Biochemist: What surface does this 79-residue minibinder cover on its target, a TrkA domain protein?

The target sequence is MSWPDTPEGASPEGRTGVLLVGTRGGDGPGEVLLRIRGGTETYRAYSEVPLPKGATVLVVEERPHRAVDVVAWTDPFPHS

The starting binder is AKRRRRKSRNYARFIRERMPPELRRRYQPQFDKFDRRMDALEEAEEAGEDAEAIDAETSELGREFGERMQDAMAAWAAA

Predicted starting complex, target first:
């Protein structure tokens, strides 16, 4: 038996993560490690331009089947 | 094109949320222009206008907006 203990709708969108496997742009996905739901989870990561392993990325959209679209992300405002 | 516009709007929202208030105010015209152009493209798509042209403009708008955000990041880092 289970009961709700958190709201539904935890979404990878808007989270940042690090690529475990680089993307190939239009030629194929990589893998991103995200902190989500109190832990870490790996998602397939798609991007329009190739991004290298170790790059920090922002998730801009969730895809079906544990995949996300990402863009390169450097902490743009580190002194705020 | 609808999916690409949604991704671009999400990017704009997430970067705006992280933007310092001073910088957010300075770049407000760029956010306003981005929103107006995205709305116009959505209206054109609903009206059945040229899908290929709409897709190309959607891509260009996303690229232009990304460049403006890189300018904002560079300005902040130099301050």
């Amino acid at each position: 038996m289970s009961w709700p203990d958190t709201p539904e709708g935890a979404s990878p969108e808007g989270r940042t993560g690090v690529l475990l496997v680089g993307t190939r742009g239009g030629d194929g996905p990589g893998e991103v490690l995200l902190r989500i739901r109190g832990g870490t989870e790996t998602y397939r990561a798609y991007s329009e331009v190739p991004l290298p392993k170790g790059a920090t990325v922002l998730v801009v959209e969730e895809r079906p089947h544990r995949a996300v679209d990402v863009v390169a992300w450097t902490d743009p405002f580190p002194h705020s | 094109a609808k999916r690409r516009r949604r991704k671009s709007r999400n990017y704009a929202r997430f970067i705006r949320e992280r933007m310092p208030p001073e910088l957010r105010r300075r770049y407000q015209p760029q956010f306003d222009k981005f929103d107006r152009r995205m709305d116009a493209l959505e209206e054109a798509e609903e009206a059945g206008e040229d899908a290929e042209a709409i897709d190309a403009e959607t891509s260009e708008l996303g690229r232009e907006f990304g460049e403006r955000m890189q300018d904002a990041m560079a300005a902040w880092a130099a301050a």

Structural biologist: The helical binder lies across a patch of strands and neighbouring loops, where hydrophobic and aromatic side chains sit among charged, mostly acidic ones. All the structures and binding effects we discuss are computed, and none is measured.

Biochemist: The first candidate changes binder Lys7 to Met. In helix 1, the lysine rests against target Val60, Glu61 and Asp69, forms a salt bridge with Asp69, and lies near the target's positive Arg63. What happens?

Structural biologist: Predicted affinity holds steady, so the start remains the current lead. Methionine packs against the same residues. Losing the salt bridge may be offset by relief from charge repulsion.

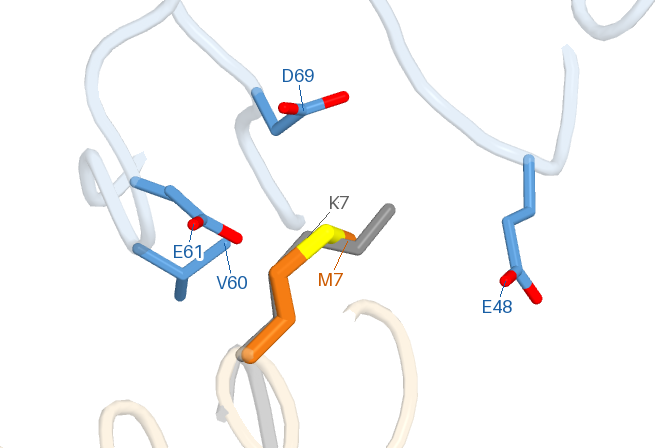
Binder Lys7 to Met, with the old side chain gray, the new one orange, and target Glu48, Val60, Glu61 and Asp69 blue. Dashes in these pictures mark polar contacts in a single prediction; the text follows the consensus of the predictions, so the two can differ.

Biochemist: What about Trp76 to Tyr in helix 3, where the tryptophan leans on target Phe77?

Structural biologist: The modelled complex is about as stable as before, and the substitution is left out. Tyrosine still meets Phe77, so a smaller ring seems sufficient. Elsewhere, binder Arg6 gains a salt bridge to target Glu13.

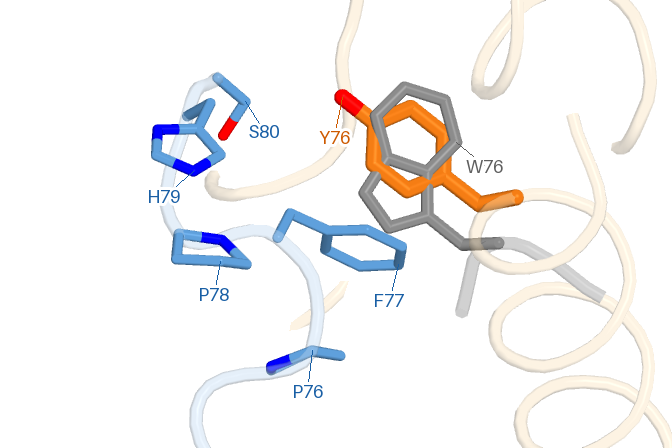
Binder Trp76 to Tyr, beside target Pro76, Phe77 and Pro78.

Biochemist: Next come Phe14 to Asp, Ile54 to Val and Glu60 to Arg together. Phe14, in helix 1, covers target Glu13, Gly14, Leu58 and Val60. The other two, in helix 3, make no lasting target contact.

Structural biologist: Predicted affinity falls sharply, and the binder cannot be placed reliably. A carboxylate probably suits neither the hydrophobic patch nor nearby Glu13, though this candidate cannot separate the three substitutions.

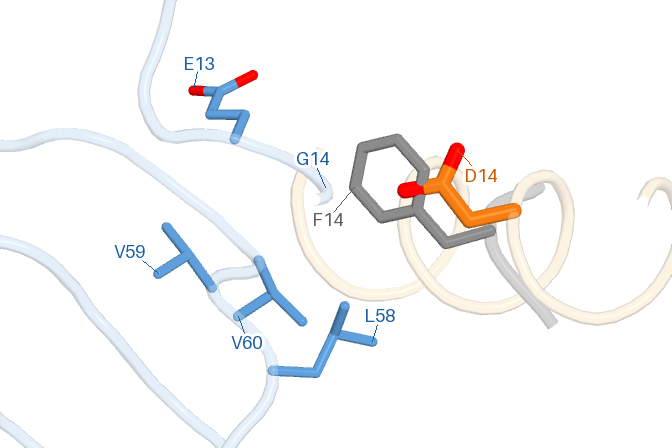
Binder Phe14 to Asp, overlaid on the earlier pose, with target Glu13, Gly14, Leu58 and Val60.

Biochemist: And Phe14 to Asn alone, putting a neutral amide over that patch?

Structural biologist: That is predicted to destabilize the complex. No dependable binding arrangement emerges, but asparagine is plausibly too small and polar to replace a ring against target Leu58 and Val60.

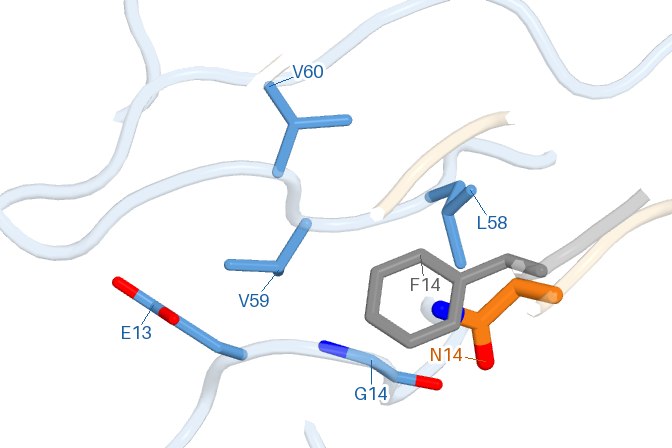
Binder Phe14 to Asn, near target Glu13, Gly14, Leu58 and Val60.

Biochemist: Binder Arg18, in helix 1, hydrogen-bonds to the backbone of target Gly14 and touches target Trp73 and Phe77. How does Arg18 to Ile fare?

Structural biologist: There is little change in predicted affinity, and arginine stays. Isoleucine keeps only the Trp73 contact, which suggests that the hydrogen bond is dispensable or that hydrophobic packing makes up for it.

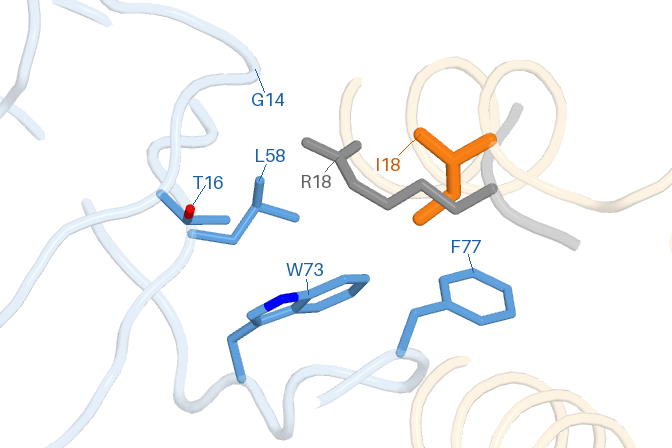
Binder Arg18 to Ile, with target Gly14, Trp73 and Phe77.

Biochemist: Earlier in that helix, Arg4 forms a salt bridge with target Glu48. What does Arg4 to Met do?

Structural biologist: It leaves computed stability about level, so the current lead stands. Methionine finds no regular partner on the target, implying that this salt bridge adds little in the starting design.

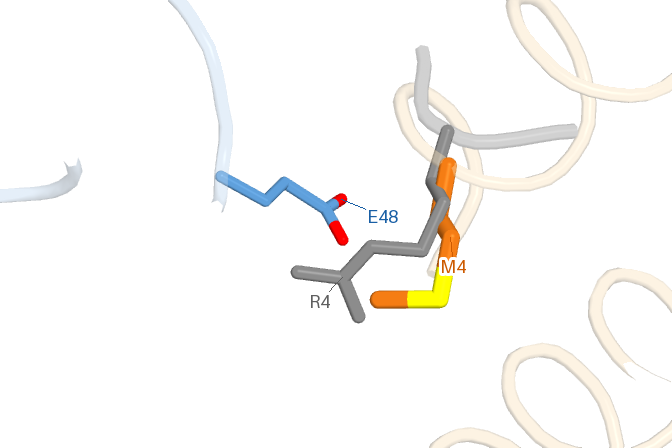
Binder Arg4 to Met, with target Glu48.

Biochemist: Suppose the substitution is Phe14 to Thr, replacing the ring over target Leu58 and Val60 with a branched side chain.

Structural biologist: A large fall in affinity is predicted, and the binder's position becomes uncertain. Threonine has a methyl group, but probably lacks the reach and surface to cover those residues.

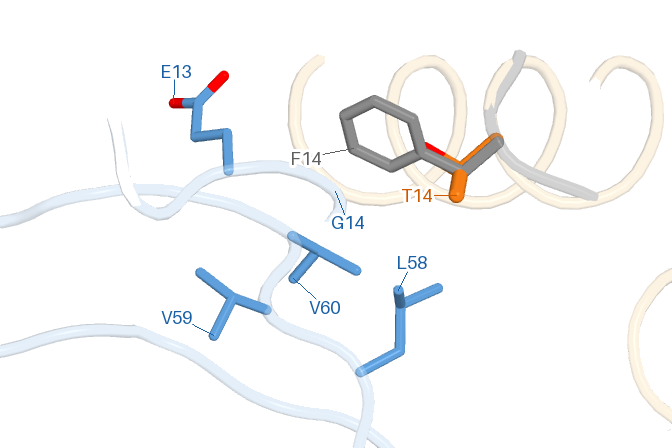
Binder Phe14 to Thr, near target Glu13, Gly14, Leu58 and Val60.

Biochemist: In the loop after helix 1, binder Met19 touches target Phe77. What about Met19 to Leu?

Structural biologist: Predicted affinity rises, and this candidate becomes the current lead. Leucine itself has no persistent target contact. Binder Arg18 and Pro20 also let go of Phe77, while binder Trp76 picks up target Pro76. The contacts do not readily explain the gain; leucine may alter how the loop settles.

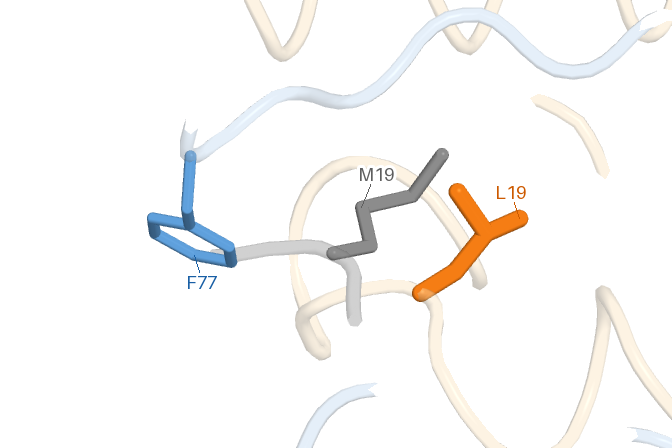
Binder Met19 to Leu, with target Phe77.

Biochemist: With Leu19 carried forward, what comes of Ser8 to Tyr? That helix 1 serine has no regular contact with the target.

Structural biologist: It is predicted to destabilize the complex, so serine stays. Tyrosine packs against target Glu48 and hydrogen-bonds to it, but binder Arg4 loses its salt bridge there. The two may compete for the glutamate in this design.

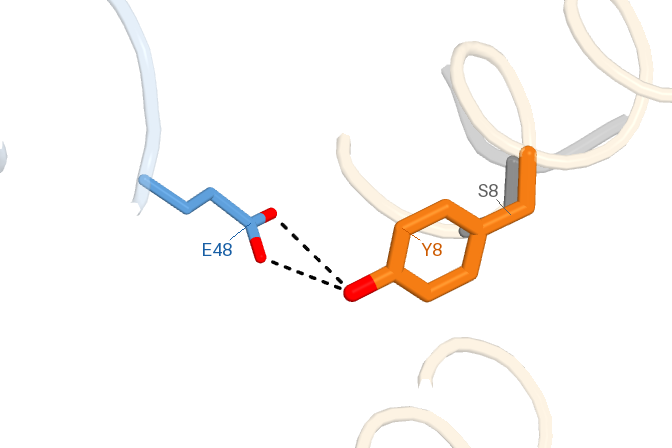
Binder Ser8 to Tyr, with target Glu48.

Biochemist: Phe14 to Tyr adds a hydroxyl to the ring lying on target Glu13, Gly14, Leu58 and Val60. What follows?

Structural biologist: Predicted affinity falls. Tyrosine gains a hydrogen bond to Glu13 and keeps most of the packing, but loses Leu58. Accommodating the hydroxyl may draw the ring off that hydrophobic partner.

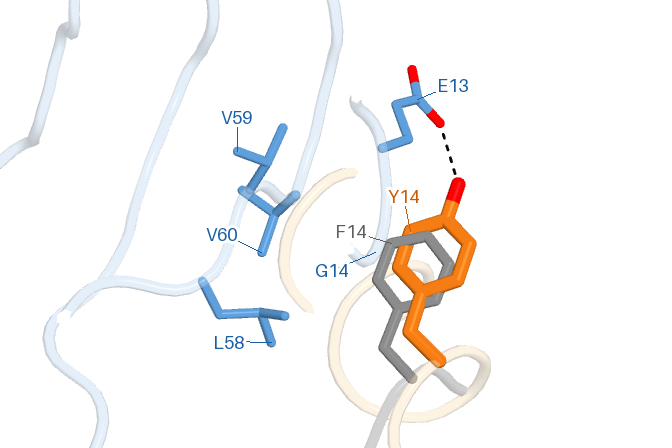
Binder Phe14 to Tyr, beside target Glu13, Gly14, Leu58 and Val60.

Biochemist: Another candidate combines Arg3 to Tyr, Phe14 to Asn and Trp76 to Met. Arg3, in helix 1, forms salt bridges with target Glu61 and Asp69. Phe14 covers its usual patch, and Trp76 now touches target Trp3, Pro76 and Phe77.

Structural biologist: Together they are predicted to destabilize the complex greatly, leaving no trustworthy geometry. Asn14 is already unfavorable alone, and removing the salt bridges could add to that, but the individual shares are unknown.

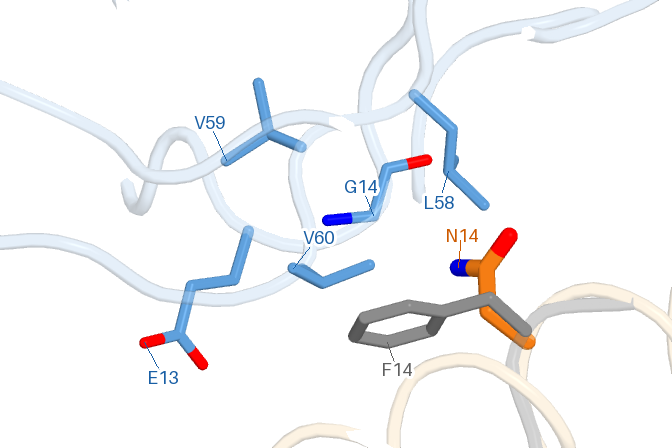
Binder Phe14 to Asn, superimposed on the earlier pose, with target Glu13, Gly14, Leu58 and Val60.

Biochemist: Glutamine is longer than asparagine. How does Phe14 to Gln do on the patch around target Leu58 and Val60?

Structural biologist: Expected affinity falls steeply. Glutamine touches only target Gly14, giving up Glu13, Leu58 and Val60. Extra length apparently cannot replace a broad nonpolar face.

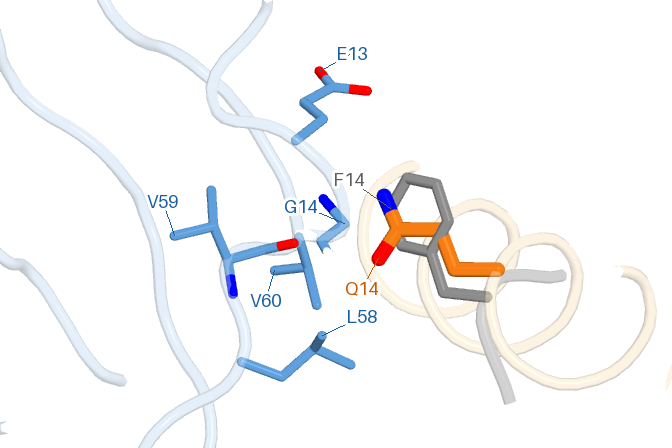
Binder Phe14 to Gln, near target Glu13, Gly14, Leu58 and Val60.

Biochemist: And Phe14 to Asn alone at that same patch, now that the current lead has Leu19?

Structural biologist: Here the predicted destabilization is large, and the binder has no well-defined placement. Whatever Leu19 contributes, it does not seem to compensate for the missing ring.

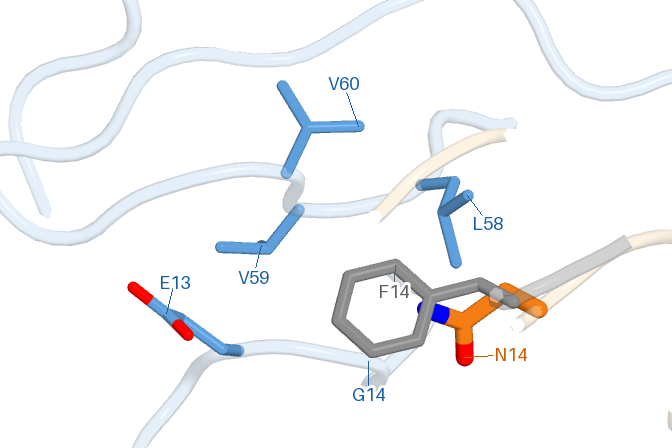
Binder Phe14 to Asn, with target Glu13, Gly14, Leu58 and Val60.

Biochemist: What about Ala1 to Ser, Lys7 to Met and Trp76 to Tyr together? Ala1, at the binder's tip, has no steady partner. Lys7 still meets target Val60, Glu61 and Asp69, and Trp76 meets target Trp3, Pro76 and Phe77.

Structural biologist: The combination is predicted to stabilize the complex, and all three enter the current lead. Met7 keeps the lysine's packing without its charge, while Ser1 and Tyr76 make no sustained target contact. In helix 3, binder Ser59 gains a hydrogen bond to target Glu48, and binder Gln70 reaches target Trp73 and hydrogen-bonds to the backbone of target Ala72. That helix may sit more favorably, but no single substitution can take the credit: Met7 and Tyr76 are each neutral in the starting design, and Ser1 is not isolated.

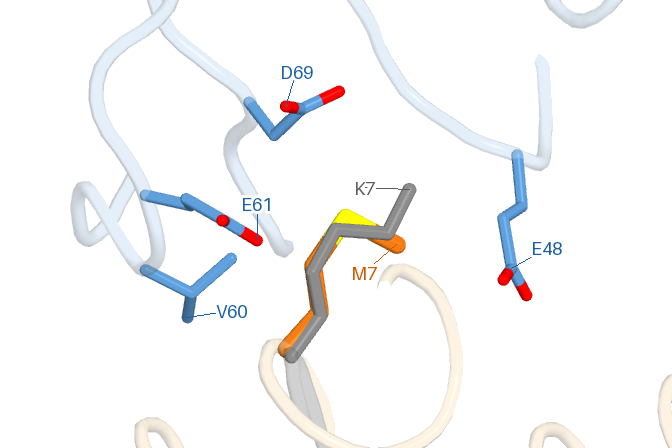
Binder Lys7 to Met, with target Glu48, Val60, Glu61 and Asp69.

Biochemist: On this background, binder Ser8 still lacks a target partner. What does Ser8 to Tyr do?

Structural biologist: This time predicted affinity rises, and Tyr8 joins the current lead. It again packs against and hydrogen-bonds to target Glu48, but now binder Arg4 keeps its salt bridge there. That may explain the reversal, even though binder Gln70 loses its hydrogen bond to target Ala72.

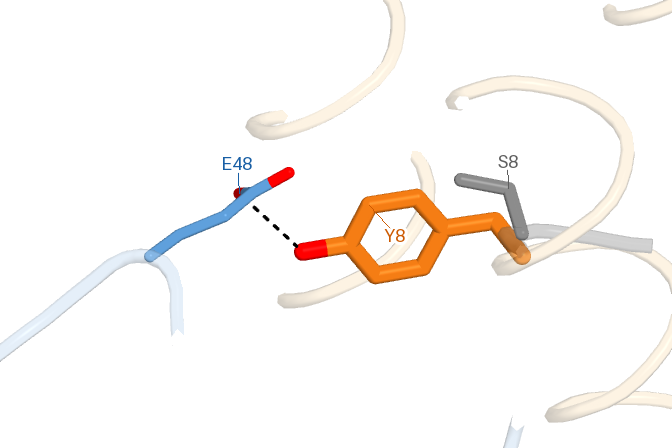
Binder Ser8 to Tyr, beside target Glu48.

Biochemist: Binder Met7 now lies against target Val60 and Asp69. How does Met7 to Tyr compare?

Structural biologist: It is predicted to destabilize the complex severely. Tyrosine keeps both partners, reaches target Val71 and hydrogen-bonds to the backbone of target Val70, and binder Gln70 regains its bond to Ala72. However, binder Ser59 loses target Glu48, and binder Arg3 stops packing against target Arg63. The rigid ring may shift the binder, though the contacts alone hardly explain so large a fall.

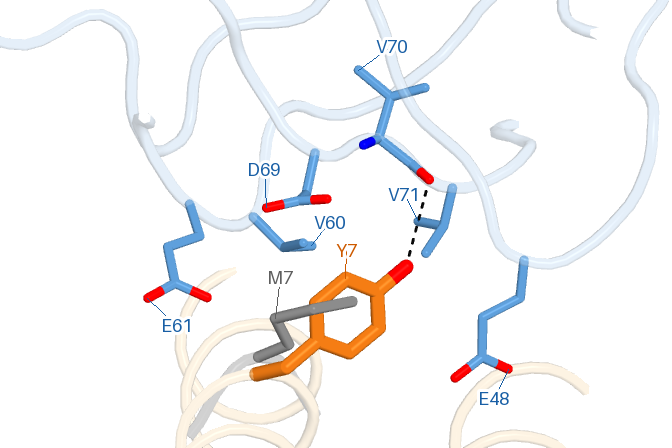
Binder Met7 to Tyr, with target Val60, Asp69, Val70 and Val71.

Biochemist: And Arg3 to Leu? The arginine lies along target Glu61 and the like-charged Arg63, and forms a salt bridge with target Asp69.

Structural biologist: Computed affinity falls a long way, with no reliable docking arrangement. Leucine would remove the repulsion but also the salt bridge, so a long, positive side chain probably suits this mostly acidic spot.

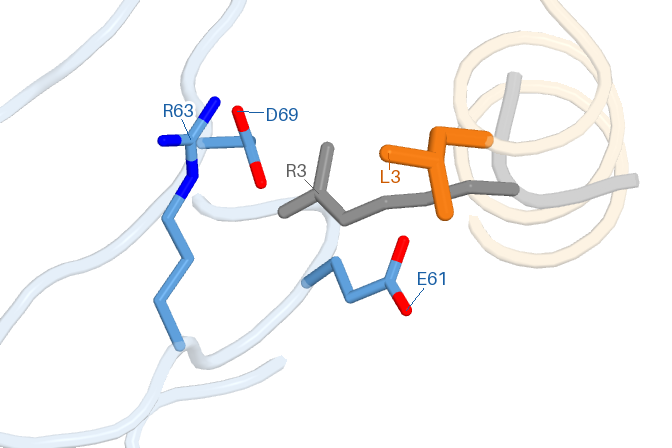
Binder Arg3 to Leu, overlaid on the earlier pose, with target Glu61, Arg63 and Asp69.

Biochemist: How does the current lead respond to Phe14 to Asn? The ring still covers target Glu13, Gly14, Leu58 and Val60.

Structural biologist: Strong destabilization is predicted, and the binding mode is unresolved. The added contacts around target Glu48 apparently cannot stand in for this hydrophobic packing.

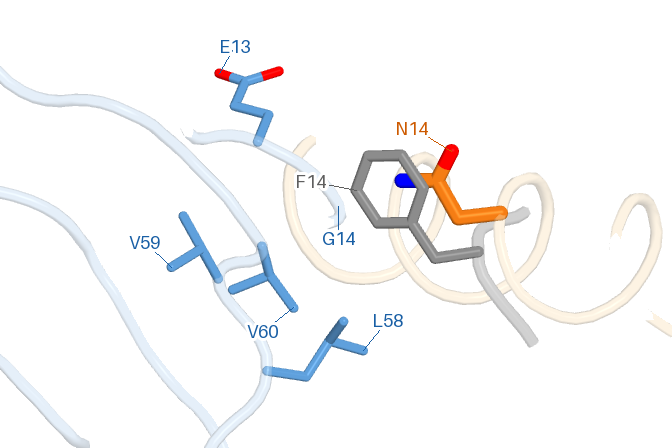
Binder Phe14 to Asn, placed on the earlier pose, with target Glu13, Gly14, Leu58 and Val60.

Biochemist: What about Glu57 to Ala, at a helix 3 position with no consistent target contact?

Structural biologist: Predicted affinity is essentially unchanged, and glutamate stays. Alanine does not engage the target either, which probably explains the tolerance, although binder Arg3 loses its packing against target Arg63.

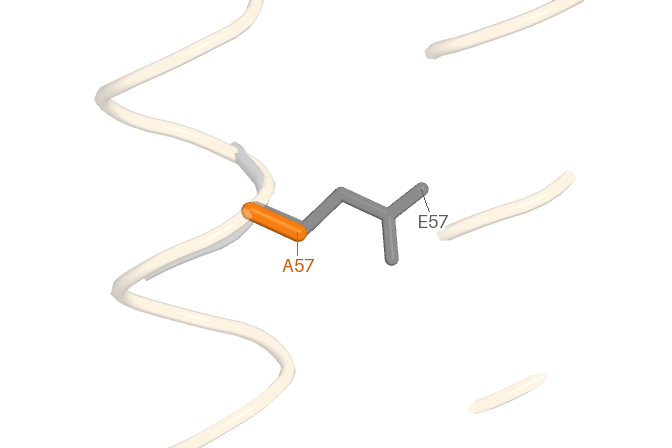
Binder Glu57 to Ala, with no target residue near enough to show.

Biochemist: Which design comes out best overall?

Structural biologist: The one carrying Ala1 to Ser, Lys7 to Met, Ser8 to Tyr, Met19 to Leu and Trp76 to Tyr. Its predicted affinity is far above that of the start, and its interface is modelled with confidence.

Its sequence is SKRRRRMYRNYARFIRERLPPELRRRYQPQFDKFDRRMDALEEAEEAGEDAEAIDAETSELGREFGERMQDAMAAYAAA

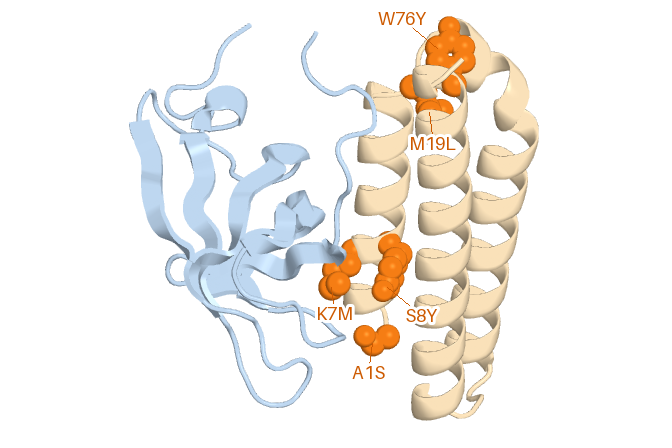
The whole final complex, with the target pale blue, the binder pale orange, and side chains that differ from the start as orange spheres.

Biochemist: So what does this target want from a binder?

Structural biologist: The predictions most clearly favor phenylalanine at binder position 14, over target Leu58 and Val60. They also favor arginine at 3, paired with target Asp69, and a flexible chain such as methionine at 7. Leucine is preferred to methionine at 19, and tyrosine at 8 helps in the setting where it shares target Glu48 with binder Arg4.

Around these, binder Asn10 hydrogen-bonds to the backbone of target Val60, binder Tyr11, Ile15 and Met73 pack against target Trp73, and binder Pro20, Tyr76 and Ala77 meet target Phe77 in the final model. Of those positions only 76 is varied, and it tolerates the single substitution tried, as do 4, 18 and 57.

The predictions argue against small or polar residues at 14, and even tyrosine there, as well as leucine at 3 and tyrosine at 7. They also caution against adding a hydrogen bond at the expense of existing packing or charge pairing.